Biochemist: What surface does this nanobody cover on its target, a restriction endonuclease from Nostoc?

Target sequence: MNNIEYASQVLLELRSRTQLAKLPVVIATLRRISPYVFEELVLTCCFEQGWQIQRNFRYTCDGGIDGRVLILGKLYVIQVKRYADYISPKHIKDFVCCIEGEGANGGFFVHTGITGQLSKQLIRRPDKIILVSGQKLVNFVLGKQLKIVGITIPVKTVNSYQ

Starting nanobody: QVQLVETGGGLVQAGGSLRLSCAASGSTSRIYEMGWFRQAPGKEREFVATILWNIGRTYYADSVKGRFTISRDNGKNMVYLQMHSLKPEDTAIYYCAAAKALALYDPDGYSYWGQGTQVTVSS

Structure prediction before any mutation:
């Protein structure tokens, strides 16, 4: 079973029962799968949001970016941290550099850990650095629509893909 | 194994409507997504519409958006394609397809295919 198929099967399982959809169970599940499966799971959820995704065909750190999406024609980069217990200011600063280096409109920082208060304080532009953790990550994984500051995405809009 | 059987094709005048049905049988518990593709003579198979099985979210090719509606009945393992405002350009063999992973417009991501049903739209 390849990483994309395995990620889709994990999503099916988590969505199959209400008891599996609780925050501690979802986070524990996401922490147990391989980092590459988690990257594909996040990209799958991005595609379910109606976003056009761009996969890396290498499961390595490609400048600290795990994927790219187009939302209403604007480029966003994705970084995923499966095992980060605590997200530091350095993680955020490095991610800002990745966003700028790609010429992106912003980025999604997805993690199963705890975002530190100093790291939260570095995020002055929540429409540029979008944290996806805690309950927001759980909702995202369960297929609920993410609400992004400054971006309105119709729930039933179908995007053309290249 | 999953078997897909399409029904509902036929001949219809331009501007008319048809509803295609696809019944899935066999090992259906791992289906992530089901959709429709079409192939006109001398053309490549093209994406029409797809639905994510577990959350019901739908996606459409630009050429059919607003005219076609994909829907599902999970209890009967059925997927439907309701087609309105049909044009001669919609004439094709329509294939039902199922995937065990997110596939959307990419036919290589679909593991199971039906035999197809002919839709012919006359002027």
């Amino acid at each position: 079973m390849n990483n994309i198929e395995y990620a889709s099967q994990v999503l099916l399982e988590l969505r199959s029962r209400t008891q599996l959809a609780k925050l501690p169970v979802v986070i524990a599940t996401l922490r147990r799968i391989s980092p590459y499966v988690f990257e594909e799971l996040v990209l799958t959820c991005c595609f379910e949001q109606g976003w056009q995704i761009q996969r890396n065909f290498r499961y390595t750190c490609d400048g600290g970016i795990d994927g790219r999406v187009l939302i209403l024609g604007k480029l966003y980069v994705i970084q995923v941290k499966r095992y980060a217990d605590y997200i530091s200011p350095k993680h955020i600063k490095d991610f800002v550099c990745c966003i700028e280096g790609e010429g992106a409109n912003g980025g999604f920082f997805v993690h199963t850990g705890i975002t530190g208060q100093l790291s939260k304080q570095l995020i002055r532009r929540p429409d540029k650095i979008i944290l996806v953790s805690g309950q927001k990550l759980v909702n995202f994984v369960l297929g609920k629509q993410l609400k992004i500051v400054g971006i309105t995405i119709p729930v039933k809009t179908v995007n053309s893909y290249q | 194994q999953v078997q897909l059987v399409e029904t509902g094709g036929g001949l219809v005048q331009a501007g008319g409507s048809l509803r295609l049905s696809c019944a899935a049988s066999g090992s259906t518990s791992r289906i992530y997504e089901m959709g429709w593709f079409r192939q006109a003579p001398g053309k490549e198979r093209e994406f029409v519409a797809t639905i994510l099985w577990n959350i019901g979210r739908t996606y459409y090719a630009d050429s059919v958006k607003g005219r076609f509606t994909i829907s599902r009945d999970n209890g009967k393992n059925m997927v439907y394609l309701q087609m309105h405002s049909l044009k001669p350009e919609d004439t094709a063999i329509y294939y039902c397809a199922a995937a065990k992973a997110l596939a959307l417009y990419d036919p290589d991501g679909y593991s199971y295919w039906g035999q197809g049903t002919q839709v012919t739209v006359s002027s």

Structural biologist: A mostly helical patch, including target Ser8, Leu12, Phe47 and Glu48. Numbering runs sequentially along each chain, without an antibody scheme. Every structure and binding effect here is computed, not measured.

Biochemist: With the starting nanobody as the baseline, is changing its isoleucine 31 to asparagine deleterious to binding?

Structural biologist: Yes, severely, in the prediction. Ile31, in CDR1, only grazes target Leu12, yet the variant has no reliable pose. So slight a contact doesn't explain the loss.

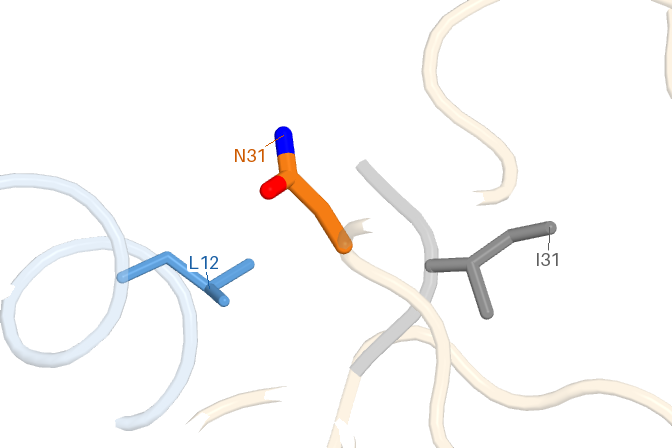
Isoleucine 31 to asparagine, overlaid on the baseline pose near target Leu12, with the old side chain gray, the new orange and target residues blue. Only one of the repeated predictions is pictured each time, with dashes for its possible hydrogen bonds; only those that persist from model to model count as bonds in the text.

Biochemist: Explain what leucine 52 to valine with asparagine 54 to serine does.

Structural biologist: The pair enhances predicted binding and joins the baseline. In CDR2, Asn54 rests on target Leu12, whereas Ser54 lies against target Arg15 and hydrogen-bonds to it. Val52 keeps little of leucine's contact with target Glu48. The new bond may help, but neither replacement is tried alone.

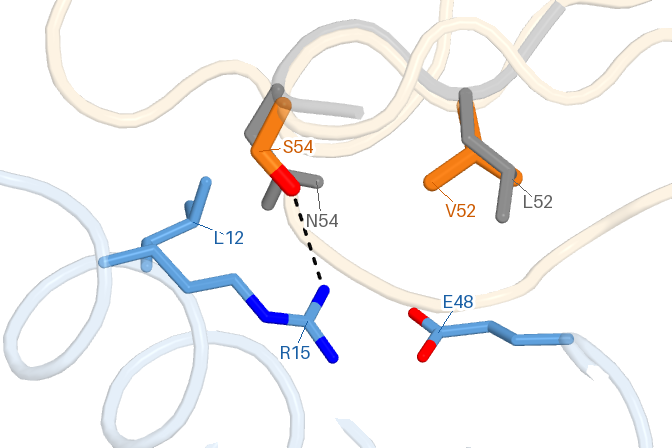
Asparagine 54 to serine and leucine 52 to valine, with target Leu12, Arg15 and Glu48.

Biochemist: If we changed alanine 101 to isoleucine, would binding suffer?

Structural biologist: Yes, modelled binding would suffer, so alanine stays. This CDR3 residue fits against target Ile4 and Glu5. Isoleucine keeps only Glu5 and the pose moves, suggesting little room for a branched side chain.

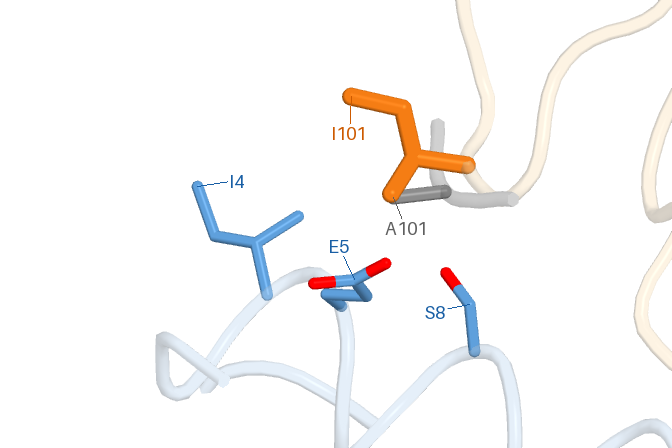
Alanine 101 to isoleucine, with target Ile4, Glu5 and Ser8.

Biochemist: Is tyrosine 32 to glutamine with leucine 104 to phenylalanine deleterious?

Structural biologist: Yes, it is predicted to be highly deleterious. In the baseline, Tyr32 lies on target Ser8 and Leu12 and hydrogen-bonds to Glu48, while binder Leu104 meets target Phe47 and Tyr161. The variant cannot be placed with confidence, and either replacement could be responsible.

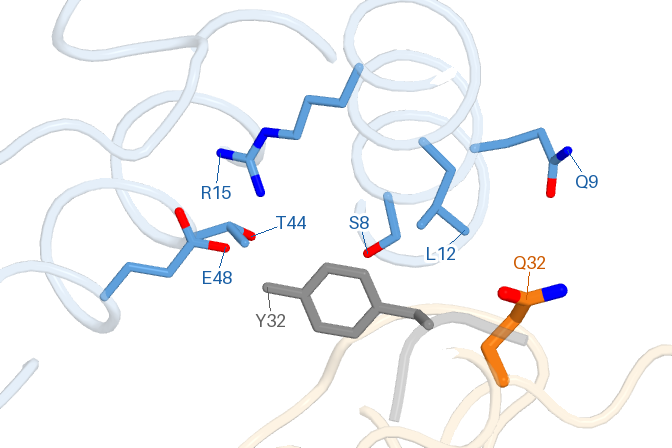
Tyrosine 32 to glutamine, with target Ser8, Leu12 and Glu48.

Biochemist: What does tyrosine 32 to phenylalanine with isoleucine 55 to threonine do?

Structural biologist: It impairs computed binding. Phe32 sits against target Ser8, Leu11 and Leu12 but lacks the hydroxyl that bonds to Glu48. Binder Ile55 touches target Arg15, Glu48 and Gly143, while the smaller threonine retains only Arg15. Both positions let go of Glu48, which may explain the cost.

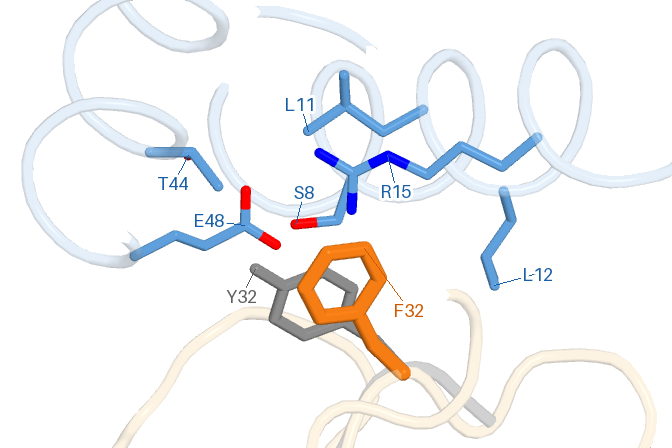
Tyrosine 32 to phenylalanine, with target Ser8, Leu11, Leu12 and Glu48.

Biochemist: If we changed isoleucine 31 to leucine and tyrosine 32 to serine, would binding suffer?

Structural biologist: Yes, it is expected to suffer badly, and no dependable pose emerges. Serine is probably too short to span target Ser8, Leu12 and Glu48 as tyrosine does, though position 31 is also sensitive by itself.

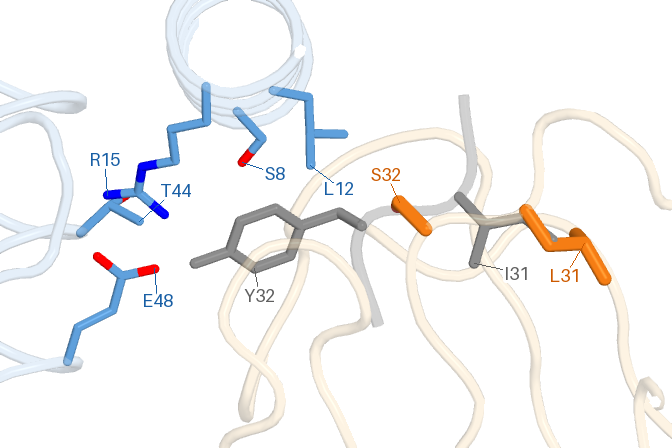
Tyrosine 32 to serine and isoleucine 31 to leucine, with target Ser8, Leu12 and Glu48.

Biochemist: Is isoleucine 55 to glutamate deleterious?

Structural biologist: Yes, the predicted loss is large, with no settled pose. Although target Arg15 offers a positive charge, Ile55 also lies against target Glu48 and Gly143. A carboxylate there may be repelled by Glu48 and costly to bury.

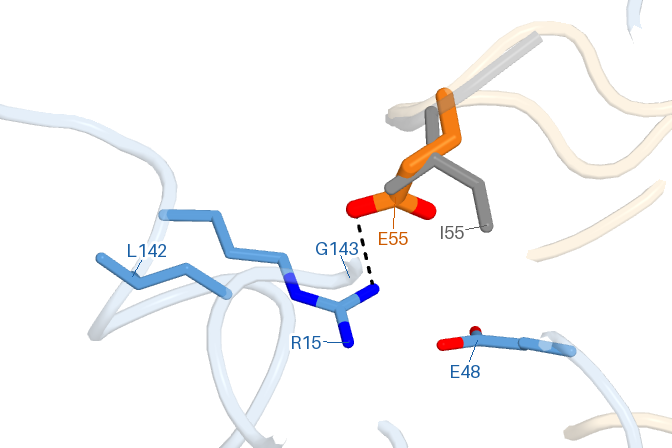
Isoleucine 55 to glutamate, with target Arg15, Glu48 and Gly143.

Biochemist: Explain what tryptophan 53 to arginine with tyrosine 59 to phenylalanine does.

Structural biologist: It enhances modelled binding, and this design becomes the baseline. Binder position 53 has no persistent target contact either way. Tyr59 leans on target Phe47 and hydrogen-bonds to its backbone, whereas Phe59 just brushes target Phe47, Glu48 and Tyr161. These contacts don't account for the gain.

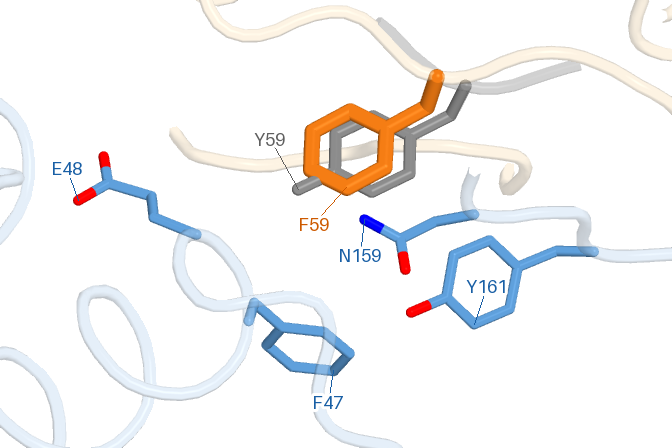
Tyrosine 59 to phenylalanine, with target Phe47, Glu48 and Tyr161.

Biochemist: Would binding suffer with tyrosine 32 to asparagine and leucine 104 to isoleucine?

Structural biologist: Yes, predicted binding would fall sharply. Baseline Tyr32 now contacts target Ser8 and Leu11 and hydrogen-bonds to Arg15 and Glu48, while binder Leu104 rests on target Phe47. Asparagine plausibly lacks tyrosine's reach, but there is no trustworthy pose, and isoleucine may contribute too.

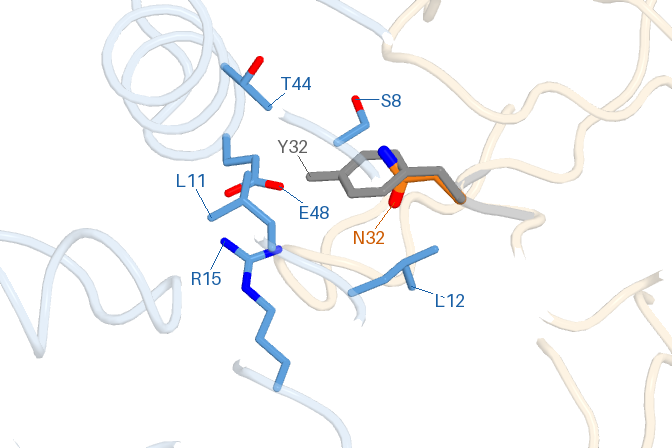
Tyrosine 32 to asparagine, overlaid on the baseline pose, with target Ser8, Leu11, Arg15 and Glu48.

Biochemist: Is serine 54 to glycine with isoleucine 55 to phenylalanine deleterious?

Structural biologist: Yes, strongly so in the model. Both positions lose their hold on the target, including the hydrogen bond to Arg15 and the packing against Arg15, Glu48 and Gly143. Glycine has no hydroxyl, and phenylalanine may be too bulky. Binder Arg53 picks up target Leu12, apparently without compensating.

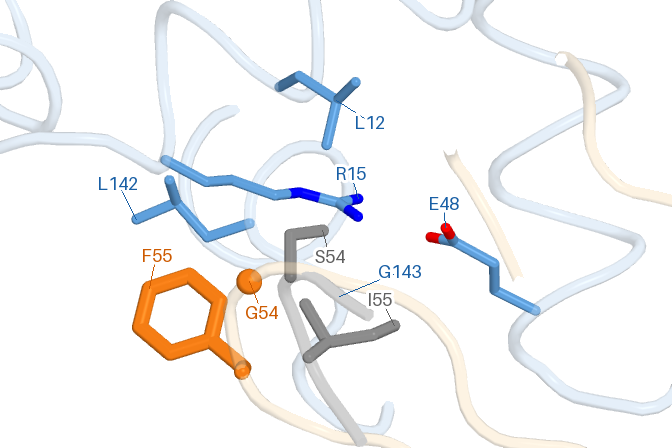
Isoleucine 55 to phenylalanine and serine 54 to glycine, with target Arg15, Glu48 and Gly143.

Biochemist: What does tyrosine 32 to leucine with lysine 100 to tyrosine do?

Structural biologist: It greatly impairs predicted binding, leaving no credible pose. Lys100 forms a salt bridge with target Glu5 and a backbone hydrogen bond to target Gln9. Tyrosine cannot supply that charge, and Leu32 cannot make Tyr32's side-chain hydrogen bonds. Either loss could matter.

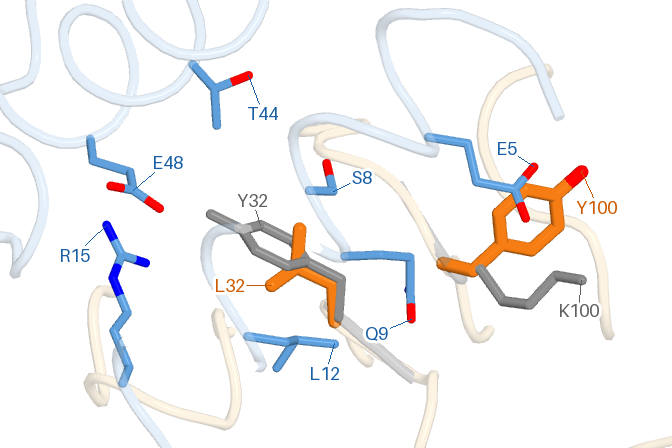
Tyrosine 32 to leucine and lysine 100 to tyrosine, overlaid on the baseline pose, with target Glu5, Gln9, Arg15 and Glu48.

Biochemist: If we changed arginine 30 to serine and arginine 57 to methionine, would binding suffer?

Structural biologist: Yes, computed binding would suffer heavily. Ser30 keeps the backbone hydrogen bond to target Gln9 but loses the packing. Met57 still touches target Glu48 but lacks arginine's bonds to the backbone of Glu48 and Gly143. The nanobody shifts, and its Tyr32 and Ser54 lose contacts too, so one or both arginines may anchor the pose.

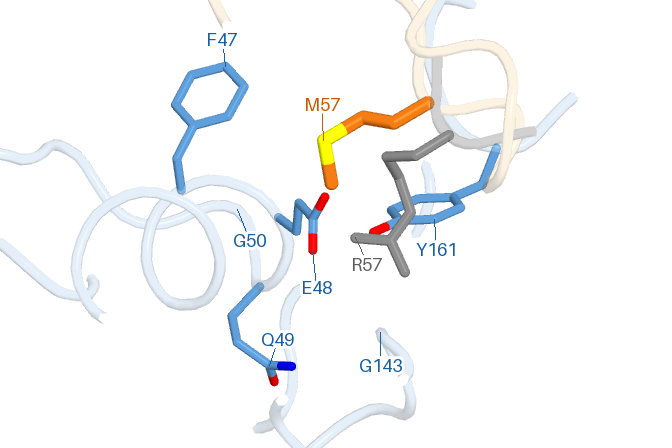
Arginine 57 to methionine, with target Glu48, Gln49 and Gly143.

Biochemist: Is glutamate 33 to isoleucine deleterious?

Structural biologist: No, it is predicted to be advantageous, and it enters the baseline. Glu33 has no lasting target contact, whereas Ile33 sits against target Phe47. The pose adjusts, bringing binder Phe59 and Tyr105 onto that ring and Tyr32 onto target Thr44. Tyr32 gives up target Leu11 and Arg15, and binder Lys100 loses its salt bridge. Better hydrophobic cover of Phe47 seems to outweigh those losses.

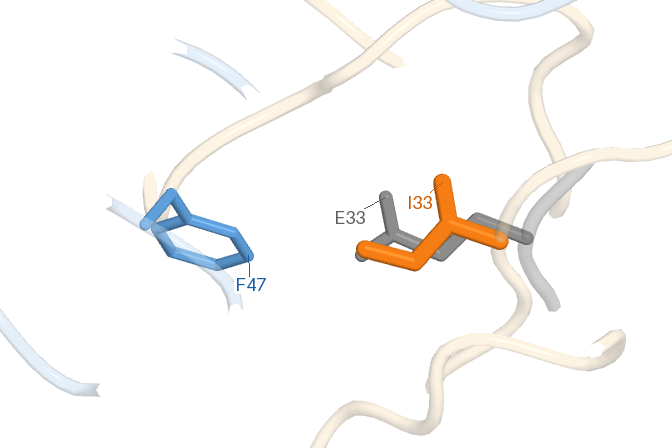
Glutamate 33 to isoleucine, with target Phe47.

Biochemist: Explain what lysine 100 to leucine with leucine 102 to proline does.

Structural biologist: It leaves predicted binding about unchanged, so the baseline stands. Leu100 still meets target Glu5, and Pro102 keeps target Thr44 and Phe47 while adding Ile4. The backbone hydrogen bonds to target Gln9 and Ser8 disappear, along with some packing elsewhere. The new contact may offset this.

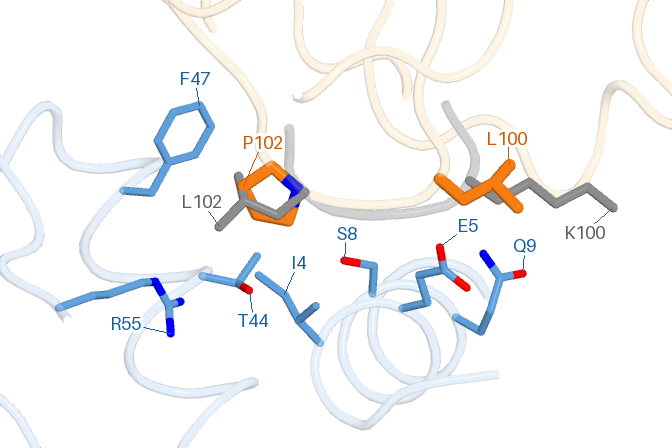
Leucine 102 to proline and lysine 100 to leucine, with target Ile4, Glu5, Thr44 and Phe47.

Biochemist: Would binding suffer with glycine 56 to methionine and leucine 102 to tyrosine?

Structural biologist: No, it is expected to hold roughly steady, and neither replacement is kept. Gly56 skims target Asn159, while Met56 finds no stable partner. Tyr102 retains target Thr44 and Phe47, adds target Ile4 and Ile53, and hydrogen-bonds to target Arg55. Losses, including the backbone bonds to target Ser8 and Gln9, may cancel those gains.

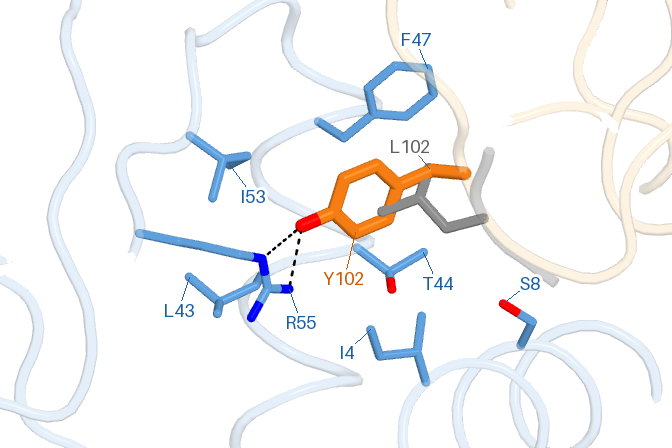
Leucine 102 to tyrosine, with target Ile4, Thr44, Phe47, Ile53 and Arg55.

Biochemist: Which design is best overall?

Structural biologist: The one combining glutamate 33 to isoleucine, leucine 52 to valine, tryptophan 53 to arginine, asparagine 54 to serine and tyrosine 59 to phenylalanine. Its predicted binding is far better than the starting nanobody's, and its interface is confidently modelled.

Its sequence: QVQLVETGGGLVQAGGSLRLSCAASGSTSRIYIMGWFRQAPGKEREFVATIVRSIGRTFYADSVKGRFTISRDNGKNMVYLQMHSLKPEDTAIYYCAAAKALALYDPDGYSYWGQGTQVTVSS

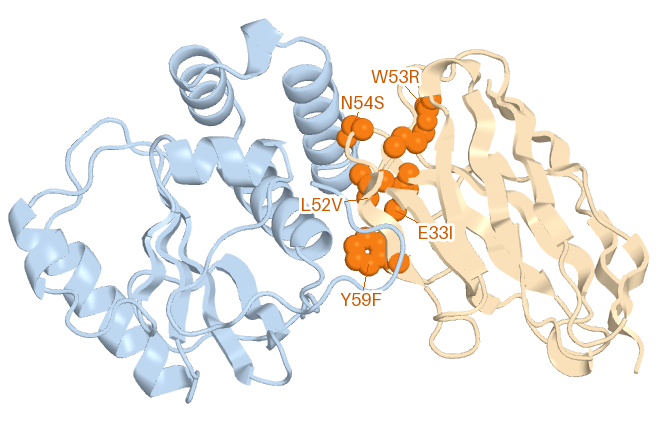
The whole final complex, with the target pale blue, the binder pale orange and side chains that differ from the start as orange spheres.

Biochemist: So what does this target want from a binder?

Structural biologist: The predictions favor hydrophobic side chains around target Phe47, supplied by binder Ile33, Phe59, Leu102, Leu104 and Tyr105. At target Glu48, they favor hydrogen bonds from binder Tyr32 to the side chain and from Arg57 to the backbone. Target Arg15 suits the binder's small, polar Ser54 beside aliphatic Ile55. On the target's first helix, Gln9 is held by binder Arg30, and Ile4 and Glu5 suit a compact Ala101. Binder positions 100 and 102 tolerate some replacements that preserve packing.

They disfavor asparagine at binder position 31, glutamate at 55 and the bulk of isoleucine at 101. Every design lacking Tyr32 also fares worse, as does the one lacking Arg30 and Arg57, though those replacements all come in pairs, so their individual costs remain uncertain.